Tuning a minibinder against a mycobacterial phosphatase

A phenylalanine in a surface loop offers a binder a broad, greasy ring to lean on. This one belongs to a low molecular weight phosphatase family protein from Mycobacteriaceae, and it lies near another loop bearing a leucine, prolines and accessible backbone groups.

The target sequence: MPDAATVTGCLRPRTLCAIGGQRVRAGRPDRVRLAGVAGRAAVVRYCLRGSAPPPVTLDDALRKVVDVHLLFVCTGNVCRSPTAERLVRAYAARLGIPDVEASSAGTQALTAQPISPGAAPVLRRLGGDPSGFAARQLTAKVAMSADLVLTMTEEHRDAVLRLAPRQLGKTFLLSEAAKLATDHGVCQVADLASVRFMLTAQDRPDIRDPFGREADVYAAVGEQIAQLLPPILELCRRTGC

The starting design, a 73-residue helical minibinder: SNAETLAPIRNMLQNPRYKSYLASMSKEDAIEQVEKQIDKLEDVIDTTSSKREAREAEELIDQLDEILEELEQ

Predicted complex (target, then binder):
Amino acid sequence: MPDAATVTGCLRPRTLCAIGGQRVRAGRPDRVRLAGVAGRAAVVRYCLRGSAPPPVTLDDALRKVVDVHLLFVCTGNVCRSPTAERLVRAYAARLGIPDVEASSAGTQALTAQPISPGAAPVLRRLGGDPSGFAARQLTAKVAMSADLVLTMTEEHRDAVLRLAPRQLGKTFLLSEAAKLATDHGVCQVADLASVRFMLTAQDRPDIRDPFGREADVYAAVGEQIAQLLPPILELCRRTGC
Amino acid sequence: SNAETLAPIRNMLQNPRYKSYLASMSKEDAIEQVEKQIDKLEDVIDTTSSKREAREAEELIDQLDEILEELEQ
């Protein structure tokens, strides 16, 4: 495990990193160097310690490794989870968070179908783009590929864990992750699991299924999802520091 | 690939929510969505060298045609 930079004051780290070294000392590739936010923090730490100047170009290649991939899960993958996916894309672009990727899947997906007509207008009104979407089935491989799996309900979480039990540490209800990101001082996505115990069931409500319901239910559900995303995106931004 | 076309449509048609999903849109939009799936399956028939894939595409088209007939009433 690389020397964690989560502890040090990273005020103005970019200015210092422009000078700092990525010298061989830090070149132990535990994992690609990971890959992580720790890699960026490690670079800052080495700069402050007076390491040799870094190679200039390799940091661009490593940025892909630090991307945070969010997977949203609901039942049909035509209402709730596509809304979350497409809102993340819109909000991350607007907030200047380029290292966040979003996708979605369904536990019983209406595969290949576009976002439902009940959800699409709500998504547009909230600033997302429903075009080009095609529903897909949740699989163990899909769940394993994400850094954070965000489910609309407890039943969806249970379904993810039945398919991919090893993903428990990165699988949360959307409301749960938002609450932890807001209230519990979490600095990195990887730390969410360590503070999960602080929430009760009342802190992590299900997001109800609007399928087959009236337009005001679709609107309320879409607004609820939209309100839960900013704390999670801010956590993703902090993870990239 | 033809397998990446067939499996999603097969799974969609087995989903108990599919007809309710179509009913949630206008009749014209529902017909258009079903016709898009038929077009993909016809492309499989036109391009596949597998008798099994062609038969499955034909069976799926038959099911989609029944849905179209219900929508057009």

Every structure and outcome here was predicted by computer, not measured. At the start, the binder's first three helices and their connecting loops met the target between Q108 and P117, and helix 2 also reached target V78, D209 and F211. Each variant carried one binder mutation and was compared with the reference, the best design up to that point.

The first mutation was P8->H in helix 1, where the proline's backbone hydrogen-bonded to target T111. With histidine introduced, predicted affinity fell sharply. The binder could no longer be placed reliably on the target, so there were no contacts to explain why.

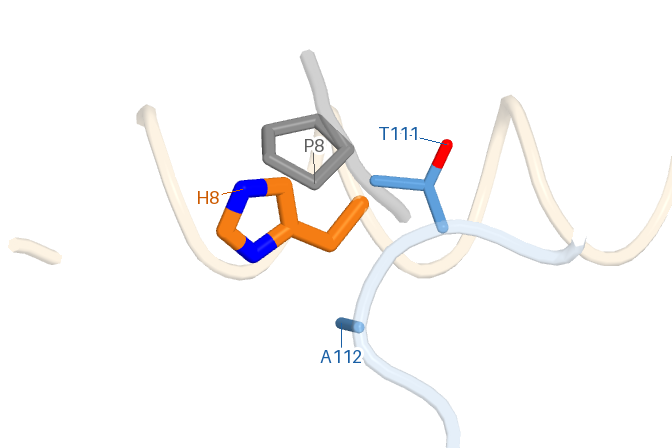
P8->H beside target T111 and A112, with the old side chain in gray, the new one in orange and target residues in blue. The close-ups each come from a single predicted structure, whose polar contacts are dashed; the text counts only contacts that most of the models share.

R17->G removed a helix 2 arginine that formed a salt bridge with target D209 and lay against L110 and F211. This variant was predicted to bind far more loosely than the reference. No dependable binding arrangement emerged. Glycine offers neither charge nor packing surface and tends to destabilize helices, any of which could have contributed.

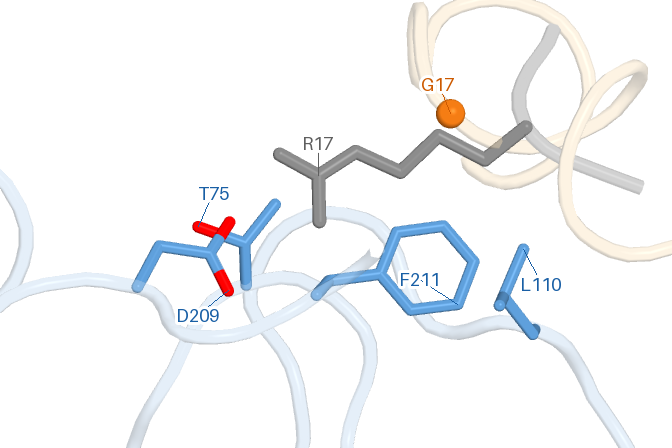
R17->G with target T75, L110, D209 and F211.

Y21->L replaced a helix 2 tyrosine that touched target V78, L110, Q113, S116 and F211 and hydrogen-bonded to the backbone of P114. The modelled result was essentially no change in binding, and the starting design remained the reference. Leucine gave up V78 and the hydrogen bond but kept the rest, suggesting that the packing mattered more than the hydroxyl.

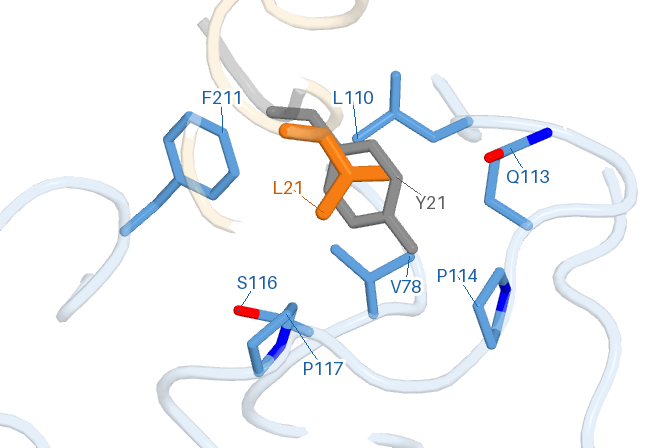
Y21->L among target V78, L110, Q113, P114, S116 and F211.

Y18->W enlarged another helix 2 tyrosine, which rested on target L110 and Q113. The variant was expected to bind less avidly than the reference and was dropped. Tryptophan kept both partners, while binder R17 picked up target T75 and binder P8 lost its hydrogen bond to T111. The larger ring may have shifted how the binder sat.

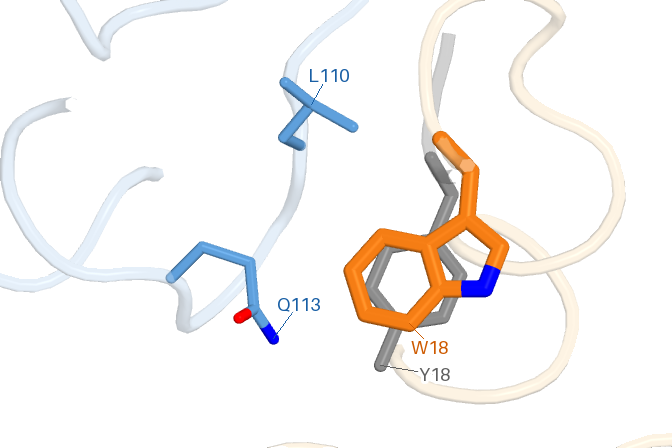
Y18->W against target L110 and Q113.

In helix 3, Q33->L changed a glutamine that leaned on target P114. Predicted affinity went up, and this variant became the reference. Leucine touched the same proline, whose nonpolar ring plausibly suited a hydrocarbon side chain of this shape better than a polar amide.

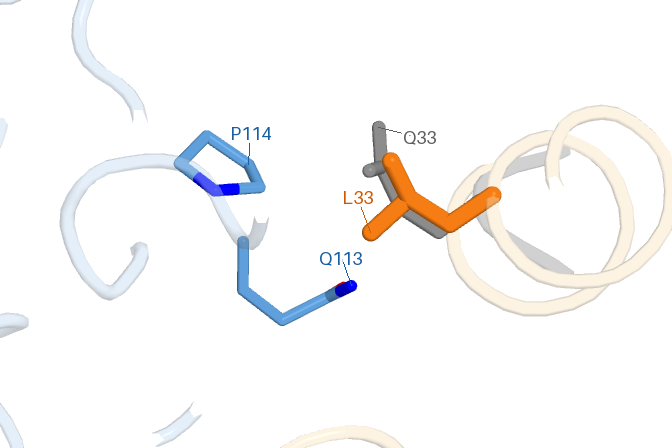
Q33->L near target Q113 and P114.

Y21->I put isoleucine in place of the tyrosine nestled among target V78, L110, Q113, S116 and F211. The swap left a much weaker binder in the prediction, with no trustworthy placement on the target. Since leucine had been tolerated, shape was the likely problem. Isoleucine branches at the beta carbon, right beside the backbone, where bulk is harder to accommodate in a helix.

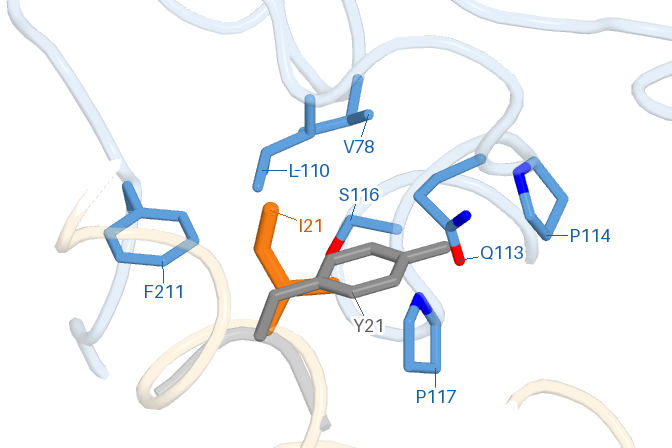
Y21->I laid onto the earlier design's pose, with target V78, L110, Q113, P114, S116 and F211.

L33->I exchanged the leucine resting on target P114 for its isomer. With this mutation, computed affinity dropped steeply, so leucine stayed. Isoleucine reached both P114 and P117, and binder P8 and D29 gained contacts with target A112 and P117, respectively. However, binder R17 came off L110 and binder S20 came off F211. Beta branching may have tilted the binder, buying new contacts at the expense of helix 2.

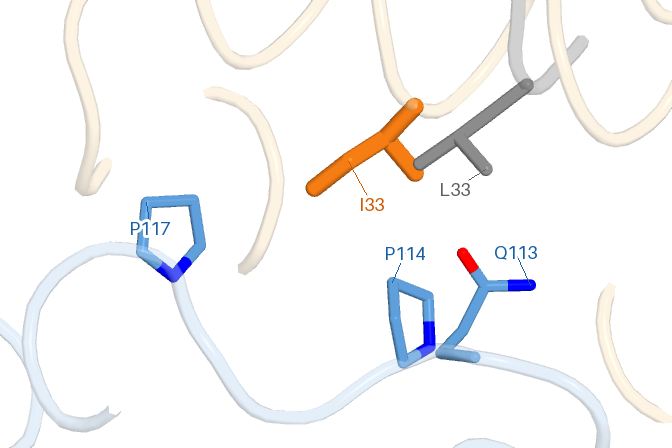
L33->I with target Q113, P114 and P117.

N15->T altered the loop between helices 1 and 2, where asparagine hydrogen-bonded to the backbone of target Q108 and A109 and touched L110. The prediction was much looser binding than the reference. Threonine held on to A109 and L110 but lost Q108. Its short, hydroxyl-bearing side chain apparently could not bridge the backbone as the amide had.

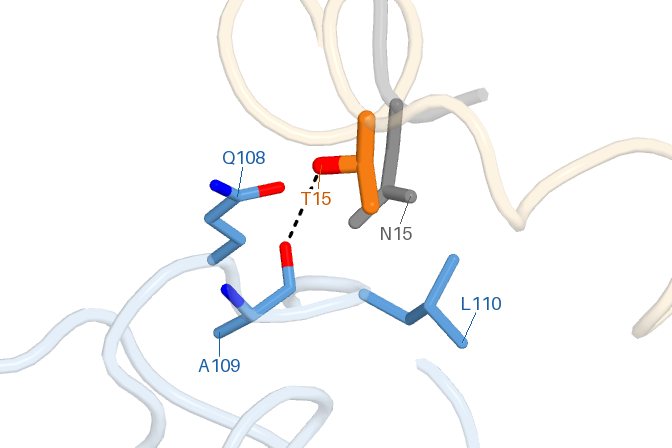
N15->T beside target Q108, A109 and L110.

Y21->W placed a larger ring where tyrosine spanned target V78, L110, Q113, S116 and F211 and bonded to P114. The modelled result was a large loss of binding. Tryptophan touched P114 without the hydrogen bond and lost V78 and S116, while binder R17 left L110 and binder S20 left F211. It was probably bulky enough to push helix 2 out of position.

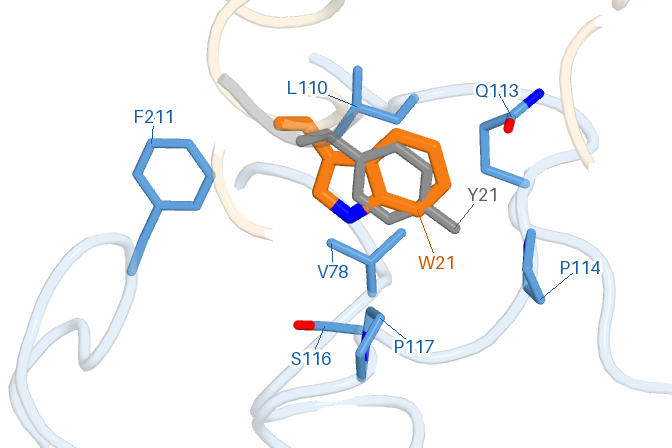
Y21->W among target V78, L110, Q113, P114, S116 and F211.

N15->E put a charge in place of the asparagine bonded to target Q108 and A109. This variant was expected to bind far less avidly than the reference. Glutamate merely rested against Q108, and binder R17 lost both L110 and its salt bridge to D209. Glutamate is longer and normally cannot donate hydrogen bonds, which, together with the threonine result, suggested a need for a precisely placed amide.

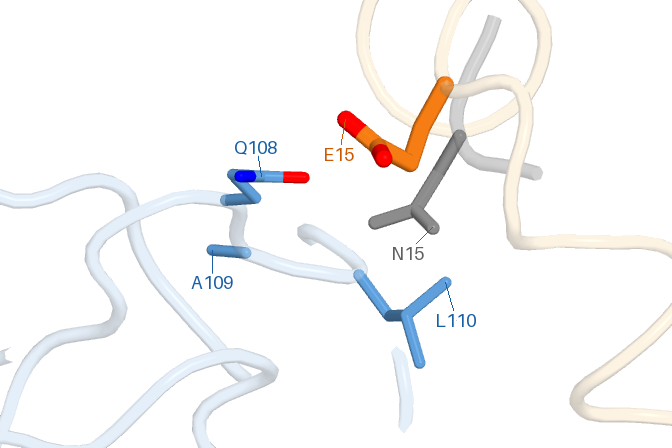
N15->E beside target Q108, A109 and L110.

P8->E replaced the helix 1 proline whose backbone bonded to target T111. Predicted affinity rose, and E8 joined L33 in the reference. Glutamate preserved the backbone bond and also packed against T111. Because histidine had fared badly here, albeit in the starting design, the gain more likely reflected glutamate's own fit than the mere removal of proline.

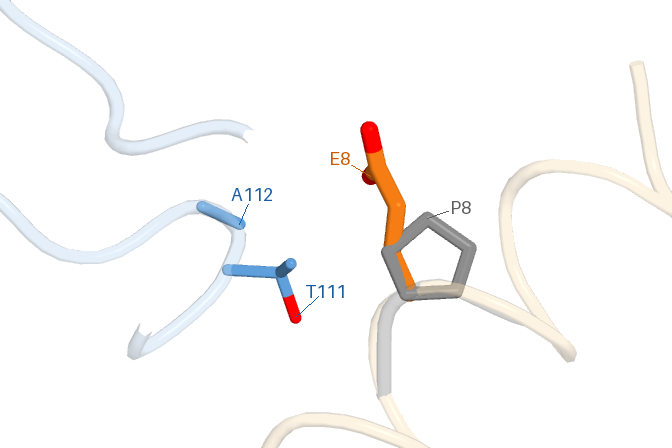
P8->E beside target T111 and A112.

A54->E changed a helix 4 alanine that had no lasting contact with the target. The swap left an about equally good binder by prediction and was not kept. Glutamate found no consistent partner either, presumably because the position lay away from the interface.

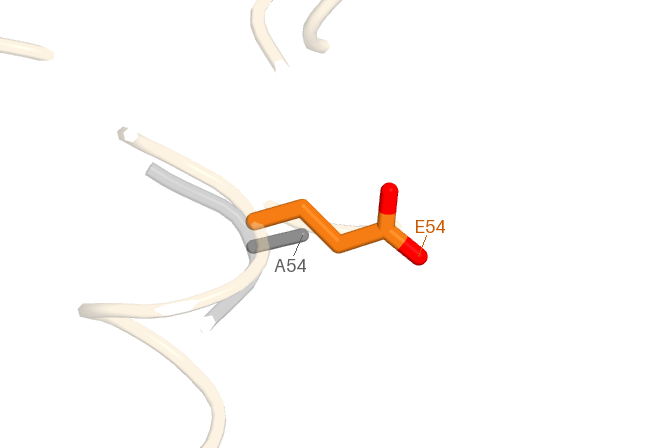
A54->E, with no target residue close enough to be drawn.

Y21->H put a smaller ring where tyrosine met target V78, L110, Q113, S116, F211 and the P114 backbone. With histidine introduced, computed affinity held steady, and tyrosine stayed. Histidine kept all the packing but not the hydrogen bond, and binder Y18 regained a contact with Q113 that had lapsed in the reference. As with leucine, filling the space without crowding it seemed sufficient.

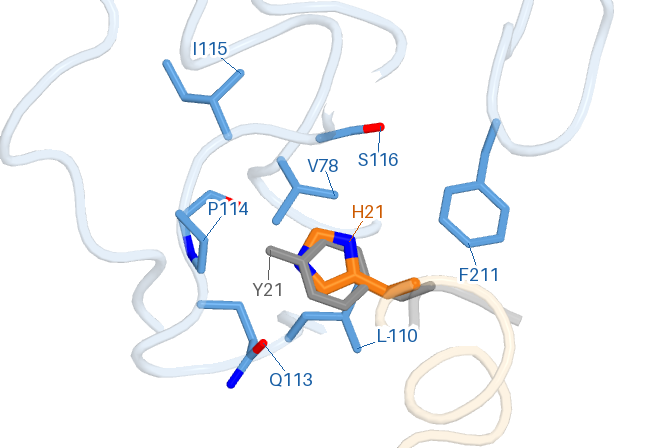
Y21->H among target V78, L110, Q113, P114, S116 and F211.

M12->T shortened a helix 1 methionine that lay against target Q113 and bonded through its own backbone to T111. Predicted binding was practically indistinguishable from the reference, which kept methionine. Threonine hydrogen-bonded to the backbone of T111 but lost Q113, while binder E8 lost its bond to T111 and binder R17 left L110. The new bond may have offset those losses.

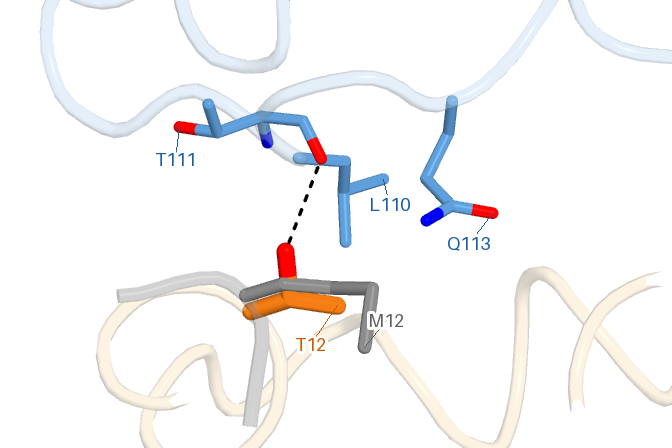
M12->T with target L110, T111 and Q113.

Q37->M changed a helix 3 glutamine that only grazed target Q113. The modelled result was an improvement in binding, making this the new reference. Methionine brushed A112 and Q113, and binder Y18 settled against Q113. A less polar side chain may have suited this edge of the interface, but the contacts did not clearly explain the gain, since the same Y18 contact had appeared with Y21->H without net benefit.

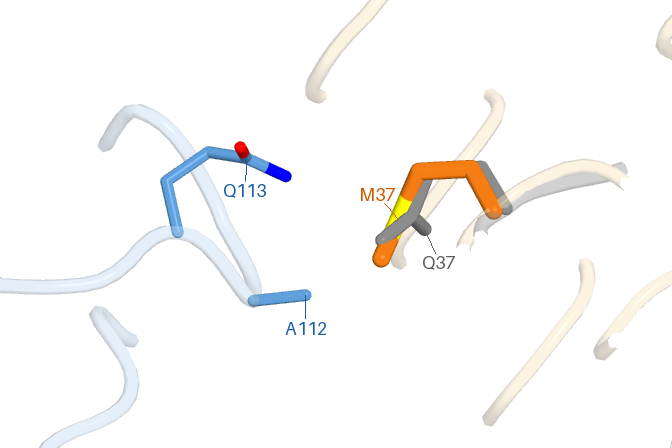
Q37->M near target A112 and Q113.

Y18->V trimmed the tyrosine lying across target L110 and Q113. The variant was expected to bind far less avidly than the reference and was discarded. It yielded no convincing bound structure. Valine was probably too short, or too awkward in a helix, for a position where tryptophan had seemed too large.

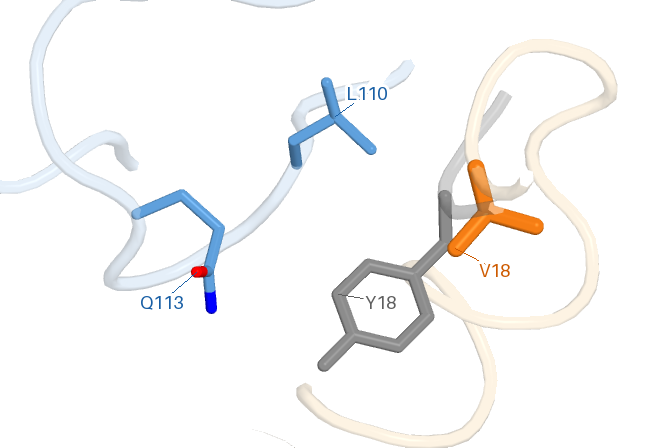
Y18->V with target L110 and Q113.

The best design overall carried P8->E, Q33->L and Q37->M. It was predicted to bind far better than the start, through a confidently modelled interface.

Its sequence: SNAETLAEIRNMLQNPRYKSYLASMSKEDAIELVEKMIDKLEDVIDTTSSKREAREAEELIDQLDEILEELEQ

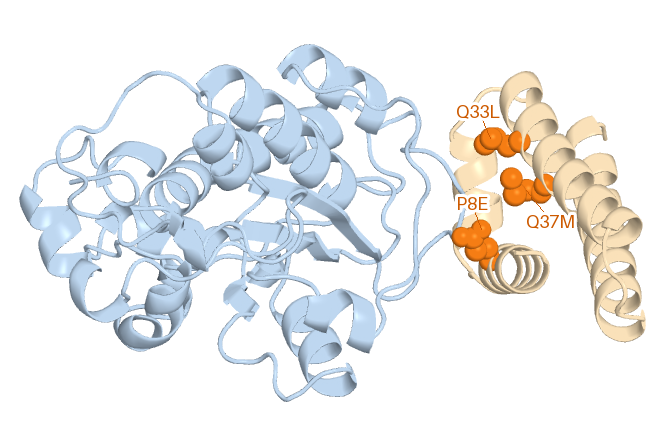
The final complex, with the target in pale blue, the binder in pale orange and the mutated side chains E8, L33 and M37 as orange spheres.

The predictions favored a binder anchored by helix 2 and the loop before it. That meant asparagine at binder position 15 to bond with the backbone of target Q108 and A109, arginine at 17 to pair with D209 and cover F211, and tyrosine at 18 against L110 and Q113. Binder position 21 called for a moderately large side chain against L110, Q113, S116 and F211, with tyrosine, leucine and histidine all serving.

Around that core, the predictions preferred glutamate at binder position 8 beside target T111, leucine at 33 on P114 and methionine at 37 along the rim. They disfavored histidine at 8, threonine or glutamate at 15, glycine at 17, tryptophan at 18 or 21, and the beta-branched side chains tried at 18, 21 and 33. On these target loops, a hydrophobic side chain appeared to help only when its shape also fit.